# Design review: a minibinder for H/ACA ribonucleoprotein complex subunit 2-like protein

The starting design was an 87-residue minibinder that laid its third and fourth helices against a mostly helical surface of the target, H/ACA ribonucleoprotein complex subunit 2-like protein. All structures and binding effects here were computed, not measured.

Target sequence: MTKVKKEECEEVPETPSKSYDELLSYLNPVAKPLAGRKLTKKLYKCVKKAIKQKNIRRGVKEVQKFINKGEKGIVVMAGDTLPIEVYCHIPVMCEDRGIPYSYVPSKSDLGAAAGSKRPTCVILIKPHEDYQEAYDECLEDVQALPLPY

Starting binder: LIEELERLLEEAPLYESDEALERALYRIVDRFERRVRRRRNPGSRRGRREERRLRILRRIQRRFEPAQEEMPIEATVIIRVMLAALQ

Backbone model:
């Protein structure tokens, strides 16, 4: 063995974000399907790229309006959002329109990915050529998630 | 439909139990379904919209039935989810 990994003794004094595993303890039971650790990171990267092109919709009312128009996208919801009646109709509407969707664990992290200091409970990502590869990767992974119903 | 659901939500504290409120909710959906099925022109814009609304309401109903074991869901929550979907 040529290298030994050594843990640093000194920690960053900053207030850290909760780990993915810690965030799972705050999830609502209805937050299914849930993106795993890897897909969650991919979704956040795609959101960051899409917002640079102003190709996201944020908030329940705007996302719902977009779904009702029958346009395409990927819907991402934060599974720690309360009360559940704020967003639980969105998955049903997505299923009716054939729009892929998944939950991520944290509204704070979802908001940060969208460039906001405030938590964000629902985002729709629009497809666009400038990030088409990232979008298609997320799309494939979201469509592969087990359906909860 | 929306007015019936809004009135039901407003009257919810008067019901004897959550089960009674839930039964009243589904009677409203059943009546709406019968109106949709009796429509003479189901292919019209209005007819297609009402068919979609019915599909959405029935999906919400099915979504919350199995979830009751894992997480009890109050009928007032279901009513609010249905109202939100109809906006």
């Amino acid at each position: 063995m040529t290298k030994v990994k050594k843990e640093e003794c000194e920690e960053v004094p900053e207030t850290p974000s909760k780990s993915y595993d810690e965030l799972l303890s705050y999830l609502n039971p209805v937050a299914k399907p849930l993106a795993g650790r890897k897909l969650t990171k991919k979704l956040y990267k795609c959101v960051k790229k899409a917002i640079k092109q102003k190709n996201i919709r944020r908030g329940v009312k705007e996302v719902q309006k977009f779904i009702n128009k029958g346009e395409k996208g990927i819907v991402v919801m934060a599974g720690d959002t309360l009360p559940i009646e704020v967003y639980c109709h969105i998955p049903v509407m997505c299923e009716d329109r054939g729009i892929p969707y998944s939950y991520v664990p944290s509204k704070s992290d979802l908001g940060a990915a969208a460039g906001s200091k405030r938590p964000t409970c629902v985002i729709l990502i629009k497809p666009h050529e400038d990030y088409q590869e990232a979008y298609d990767e997320c799309l494939e992974d979201v469509q592969a998630l087990p359906l909860p119903y | 439909l929306i007015e019936e659901l809004e009135r039901l939500l407003e009257e919810a504290p008067l019901y004897e139990s959550d089960e009674a409120l839930e039964r009243a909710l589904y009677r409203i959906v059943d009546r709406f379904e019968r109106r949709v099925r009796r429509r003479r022109n189901p292919g019209s814009r209005r007819g297609r919209r009402e068919e979609r609304r019915l599909r959405i309401l029935r999906r919400i109903q099915r979504r919350f039935e199995p979830a009751q074991e894992e997480m009890p869901i109050e009928a007032t929550v279901i009513i609010r989810v249905m109202l939100a979907a109809l906006q």

On binder helix 3, R52 and R55 formed salt bridges with target D96, as did R59 and R63 with target E95. Binder I56 and I60 rested on target V92, and binder F64 on target C88. Further along, binder E70 and M71 met target P29, while helix 4 covered target I84, E85, C88 and H89.

## Step 1: R63->H

Binder R63, on helix 3, paired with target E95, touched target V92 and hydrogen-bonded to target Y149. Carrying R63->H, the binder was predicted to bind worse than the running best, so arginine stayed. Histidine kept V92 but lost Y149 and offered E95 only a hydrogen bond, probably giving up contacts without an adequate replacement.

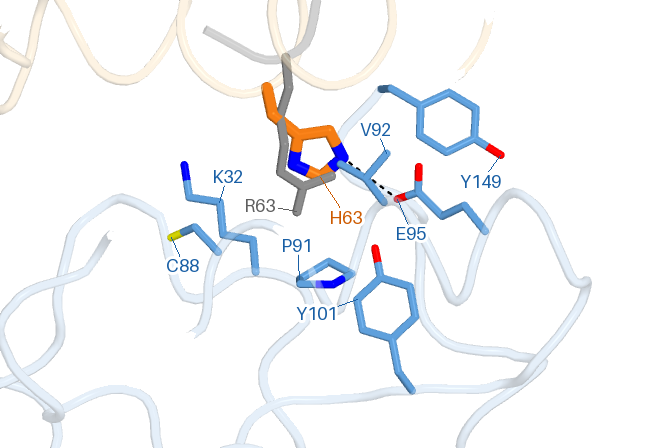
R63->H, with the old side chain in gray, the new one in orange, and target residues including V92, E95 and Y149 in blue. Dashes in these pictures mark polar contacts in a single prediction; the text counts only contacts that most of the models share.

## Step 2: R63->Q

The same arginine, lying against target V92, E95 and Y149, became glutamine. The computed call on R63->Q was far better, making it the running best. Glutamine touched target V30 and Y149 and hydrogen-bonded to the backbone of target C88, while binder R59 and R62 also settled against Y149. The amide's fit to the backbone apparently outweighed the salt bridges lost here and at binder R55.

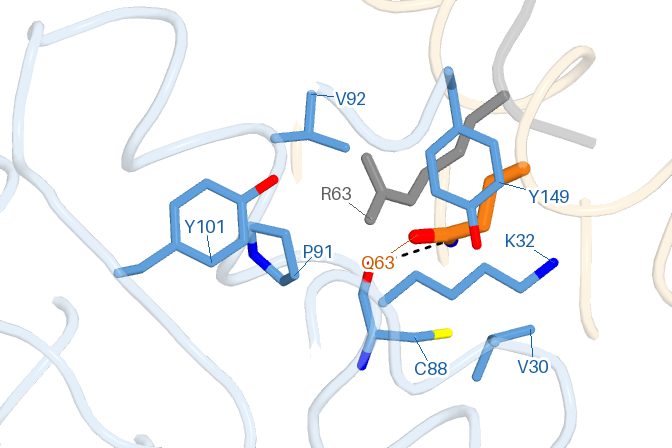
R63->Q among target V30, C88, V92 and Y149.

## Step 3: V77->A

Binder V77, on helix 4, rested on target I84 and E85. In the V77->A variant, predicted recognition of the target about equalled that of the running best, and valine stayed. Alanine reached only E85, but binder M71 picked up I84, perhaps compensating for the smaller side chain.

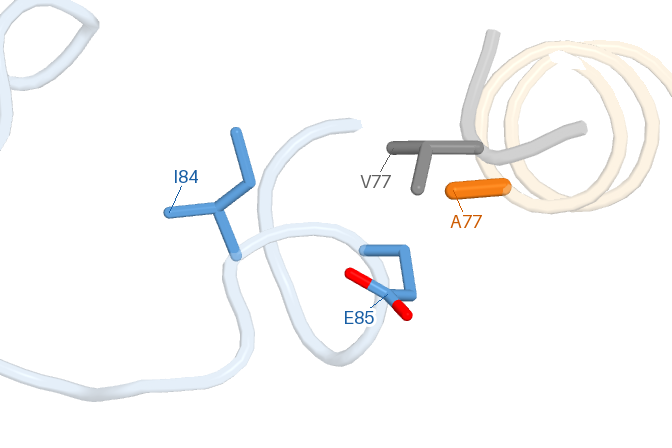
V77->A beside target I84 and E85.

## Step 4: V77->L

Leucine next replaced that valine against target I84 and E85. Modelled affinity following V77->L turned out lower, and the swap was dropped. Leucine touched both residues, but binder I73 lost contact with I84, suggesting that extra bulk disturbed the neighbouring packing.

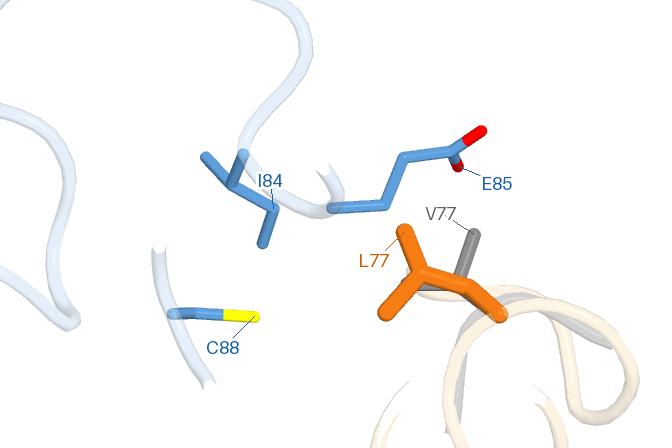
V77->L with target I84, E85 and C88.

## Step 5: R59->M

Binder R59, on helix 3, lay against target V92 and Y149 and formed a salt bridge with target E95. Against the running best, R59->M lost heavily on predicted binding and was discarded. No reliable bound arrangement emerged. Methionine is long and flexible but lacks arginine's charged guanidinium group, which may have anchored the helix.

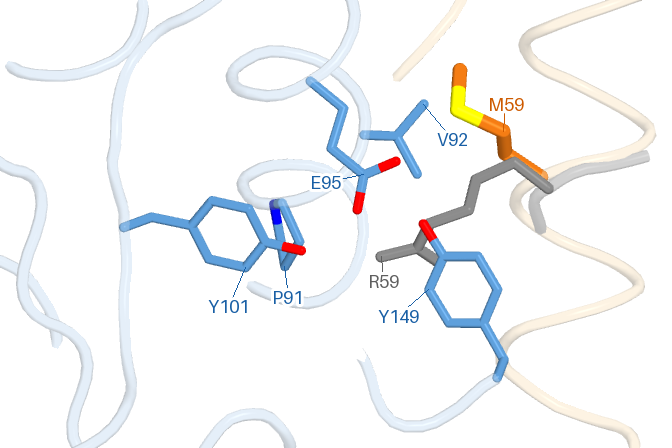
R59->M near target V92, E95 and Y149.

## Step 6: R59->L

The same arginine, spanning target V92, E95 and Y149, became leucine. With R59->L, the binder was expected to bind far worse than the running best, so arginine remained. Again the binder could not be placed with confidence. A hydrophobic side chain seemed a poor substitute beside the acidic E95.

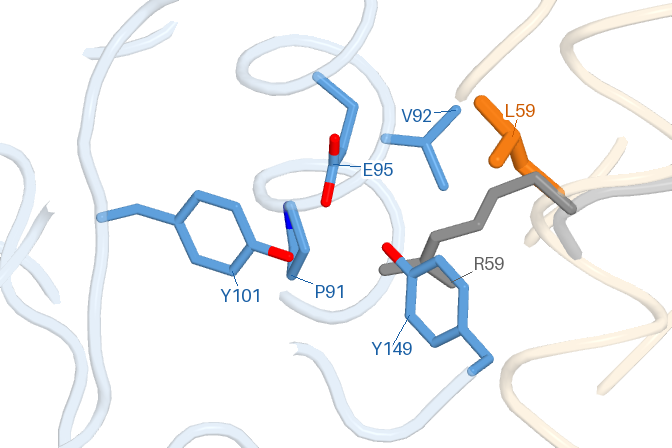
R59->L near target V92, E95 and Y149.

## Step 7: Q63->L

Binder Q63 touched target V30 and Y149 and hydrogen-bonded to the backbone of target C88. For Q63->L, the computed call was far worse, and glutamine stayed. Leucine touched V30 and C88 without the hydrogen bond, and both it and binder R62 were out of contact with Y149. Since the two side chains are similar in size, the amide was probably what mattered.

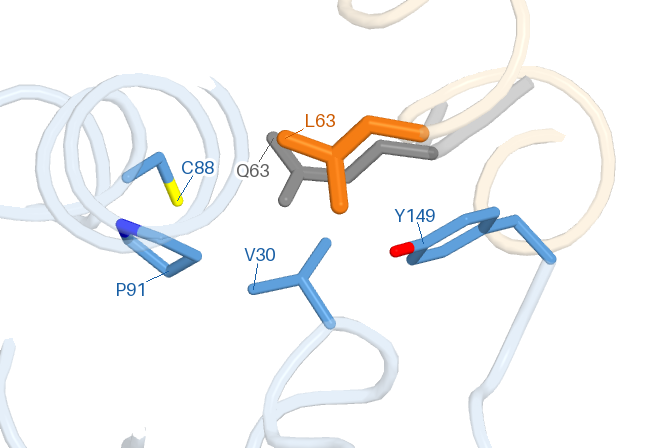
Q63->L among target V30, C88 and Y149.

## Step 8: F64->R

Binder F64, on helix 3, leaned on target V30 and C88. In the F64->R variant, predicted recognition was far poorer than in the running best, and the swap was rejected. There was no dependable model of the complex to inspect, but placing a charge against this nonpolar patch was plausibly costly.

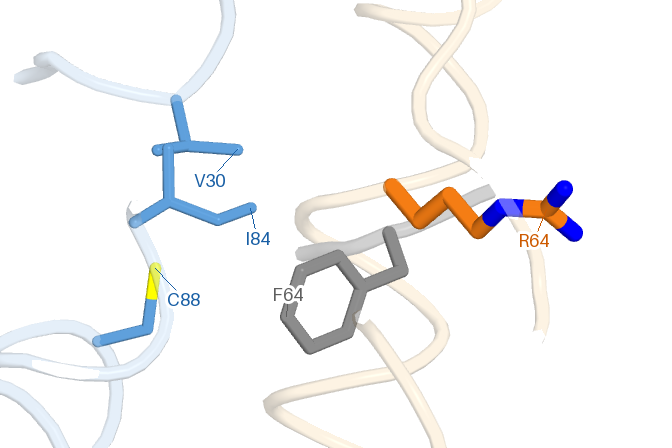
F64->R with target V30, I84 and C88.

## Step 9: M71->Y

Binder M71, in the loop after helix 3, touched target P29. Predicted affinity following M71->Y turned out lower, so methionine remained. Tyrosine still met P29, but binder E70 no longer did. The rigid ring may have fitted this spot less easily than a flexible chain.

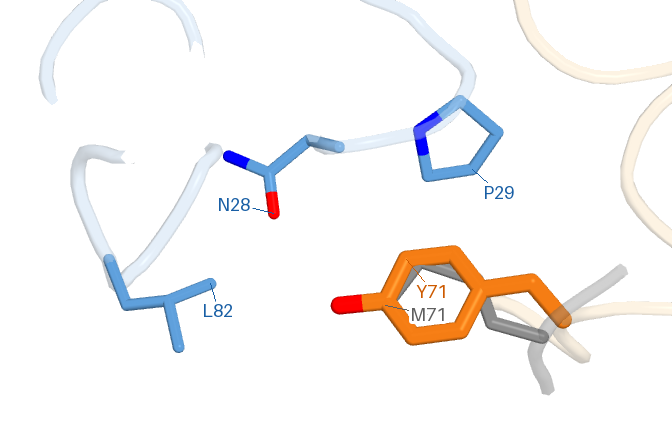
M71->Y beside target N28, P29 and L82.

## Step 10: I60->T

Binder I60, on helix 3, sat against target V92. I60->T won on predicted binding against the running best and took its place. Threonine only grazed V92, while binder I56 gained contact with target D96 and binder M71 with target I84. A smaller residue may have let the binder settle better, although binder R52 also came near the like-charged target R97.

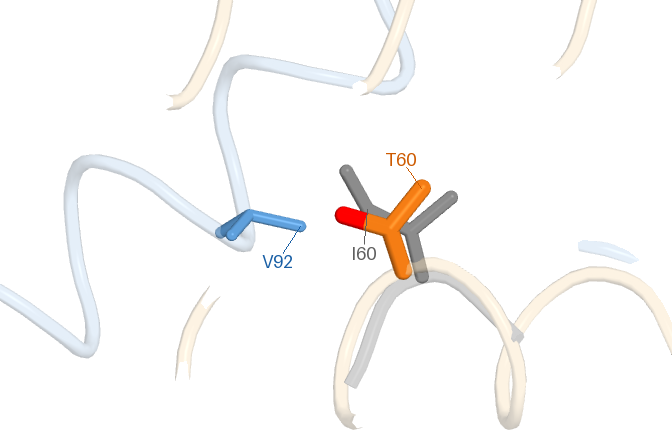
I60->T next to target V92.

## Step 11: R59->Y

Binder R59 now hydrogen-bonded to target Y101, besides contacting target V92, E95 and Y149. Carrying R59->Y, the binder was predicted to bind far worse than the running best, and arginine stayed. Tyrosine touched V92 and E95 but lost the salt bridge and the contacts with Y101 and Y149, while binder Q63 left target V30. A neutral ring apparently could not reproduce arginine's network.

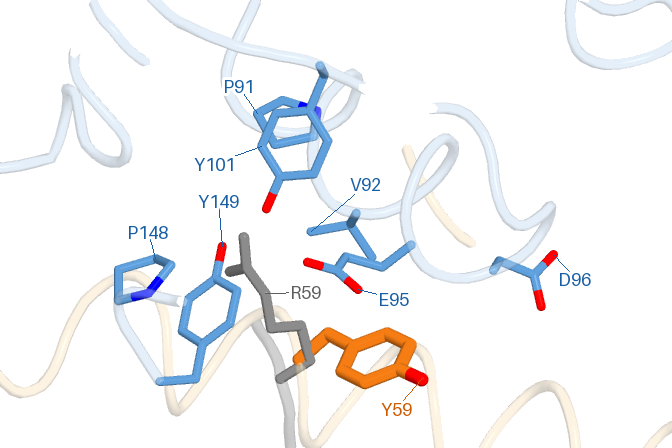
R59->Y among target V92, E95, Y101 and Y149.

## Step 12: E51->Q

Binder E51, on helix 3, had no lasting contact with the target. The computed call on E51->Q was essentially no difference, and the swap was not kept. Glutamine also stayed clear of the target, so the charge here probably mattered little.

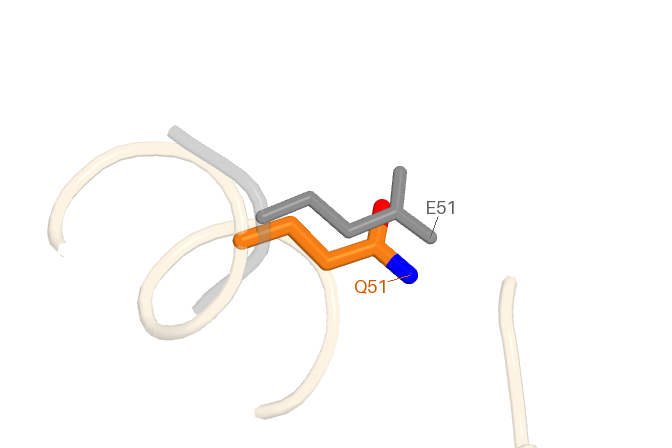
E51->Q, with no target residue near enough to draw.

## Step 13: R59->K

Lysine replaced binder R59 at its contacts with target V92, E95, Y101 and Y149. In the R59->K variant, modelled recognition was far poorer than in the running best, which stood. Lysine kept the E95 salt bridge and touched Y149 but lost V92 and Y101, and binder Q63 again left target V30. Charge alone seemed insufficient without arginine's reach and flat, hydrogen-bonding head.

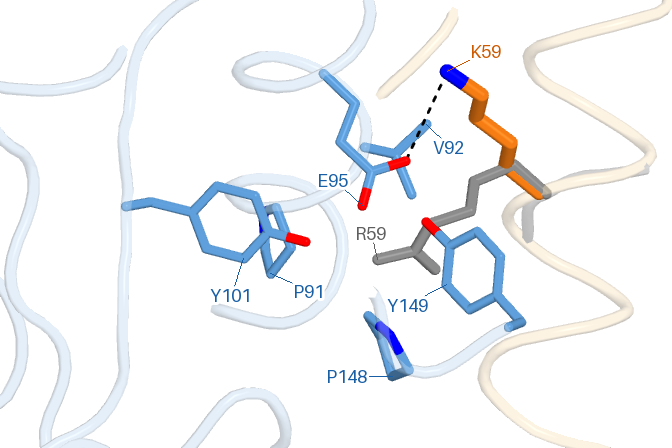
R59->K among target V92, E95, Y101 and Y149.

## Step 14: A67->K

Binder A67, on helix 3, rested on target P29. Computed affinity following A67->K turned out lower, and alanine stayed. Lysine found no stable partner on the target, so the swap probably sacrificed a small nonpolar contact for nothing in return.

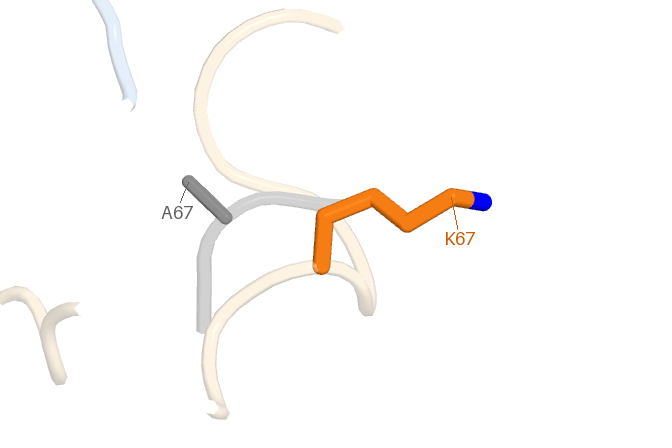
A67->K, with the old binder laid onto the new pose and no target residue close enough to draw.

## Step 15: F32->Y

Binder F32, on helix 2, made no persistent contact with the target. Against the running best, F32->Y roughly tied on predicted binding and was not adopted. Tyrosine did not engage the target either, which likely explains why its hydroxyl made little difference.

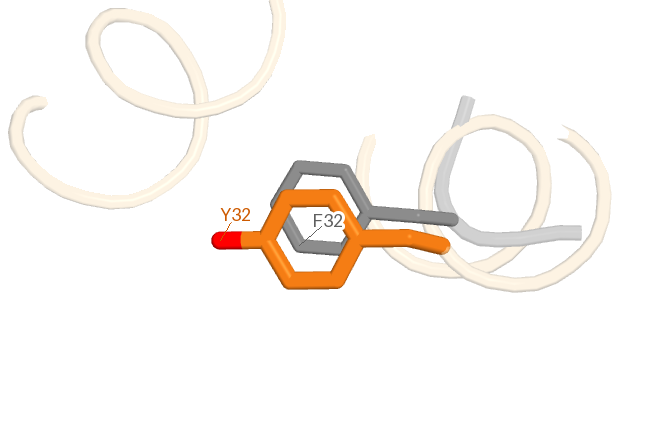
F32->Y, with no target residue within drawing range.

## Step 16: E10->A, P66->A and A84->R

In the binder, E10 on helix 1 had no regular target partner, P66 on helix 3 brushed target Y149, and A84 on helix 4 touched target H89. Carrying E10->A, P66->A and A84->R, the binder was predicted to bind better and became the running best.

A10 remained off the interface, while A66 settled against Y149. R84 kept H89 and added a salt bridge to target E85 and a hydrogen bond to its backbone. Binder F64 and I73 lost some nonpolar contacts. Removing proline may have steadied helix 3, but this step could not assign credit to any one swap.

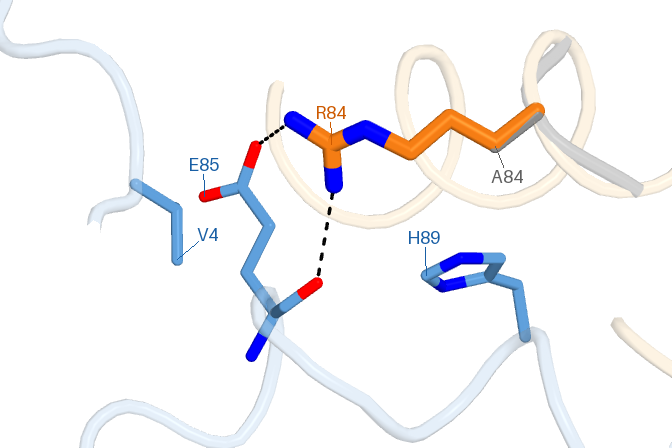
A84->R with target V4, E85 and H89.

## Step 17: R62->V, F64->Y and R84->Y

On binder helix 3, R62 touched target Y149 and F64 touched target C88, while on helix 4, R84 engaged target E85 and H89. For R62->V, F64->Y and R84->Y together, the computed call was far worse, and none was kept. V62 and Y64 retained those partners, whereas Y84 kept only H89. The lost E85 interactions were the visible change, but any of the swaps could have been responsible.

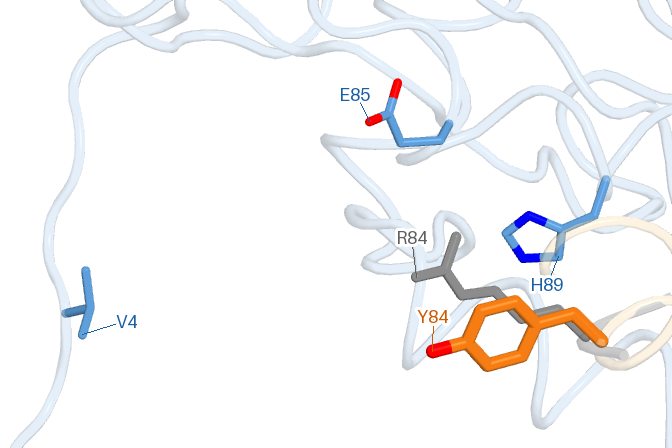
R84->Y with target V4, E85 and H89.

## Step 18: R84->A

Binder R84, paired with target E85 and touching target H89, reverted to alanine. In the R84->A variant, predicted recognition about matched that of the running best, so arginine stayed. Alanine touched only H89, making the salt bridge look dispensable. By inference, step 16 owed more to E10->A, P66->A or both, and the drop in step 17 involved more than losing this bridge.

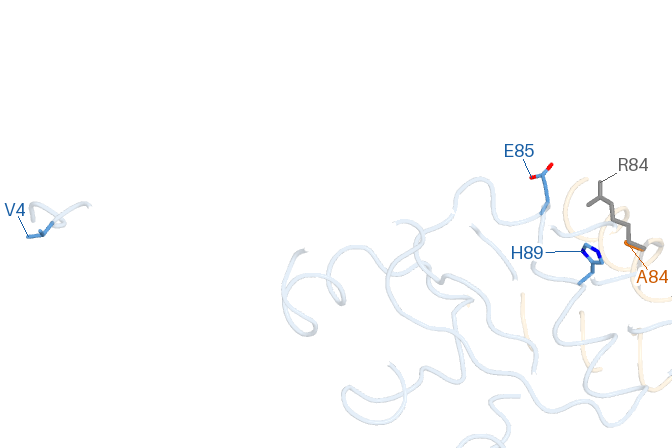
R84->A with target V4, E85 and H89.

## Step 19: A85->E

Binder A85, on helix 4, sat against target V92. Predicted affinity following A85->E turned out lower, and the swap was dropped. Glutamate touched target H89 and V92 without forming a salt bridge, and binder I56 lost target D96. An unpaired charge beside the nonpolar V92 was a plausible cause.

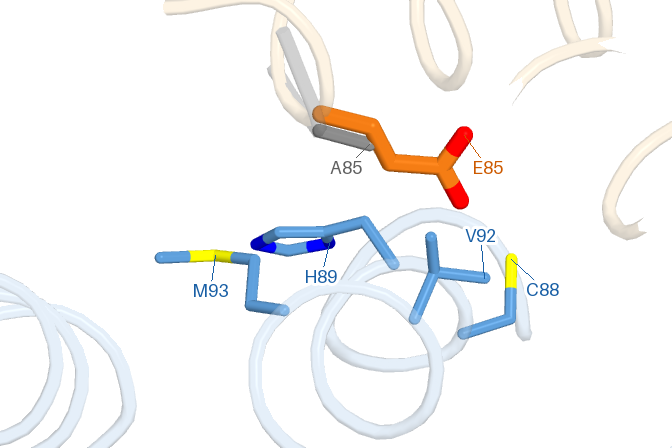
A85->E among target C88, H89, V92 and M93.

## The final design and what the target wants

The overall best came from step 16 and carried E10->A, I60->T, R63->Q, P66->A and A84->R. It was predicted to bind far better than the starting design, with a confidently modelled interface.

Final binder: LIEELERLLAEAPLYESDEALERALYRIVDRFERRVRRRRNPGSRRGRREERRLRILRRTQRQFEAAQEEMPIEATVIIRVMLRALQ

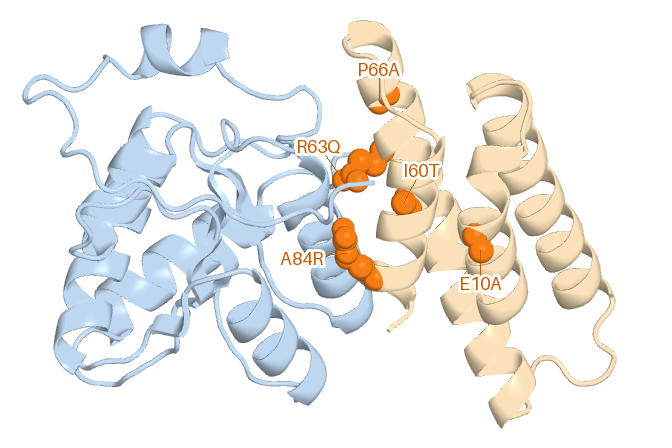
The final complex, with the target in pale blue, the binder in pale orange and side chains that differ from the start as orange spheres.

The predictions favored an interface carried by binder helix 3. Position 59 called for arginine against target V92, E95 and Y149, and every replacement tried, even lysine, fared far worse. Position 63 did best with glutamine, probably through its hydrogen bond to the backbone of target C88. Phenylalanine suited position 64 beside C88, where arginine fared far worse and tyrosine was never tested alone. Threonine beat isoleucine at 60, and alanine at 66 was a plausible but unisolated benefit.

Around that core, the predictions favored modest nonpolar binder residues: A67 and M71 by target P29, valine or alanine at 77, and A85 by target V92. They argued against lysine at 67, tyrosine at 71, leucine at 77 and glutamate at 85. Binder position 84 accepted alanine or arginine, and conservative swaps at 32 and 51 changed little. Overall, side-chain fit appeared to count for more than extra salt bridges.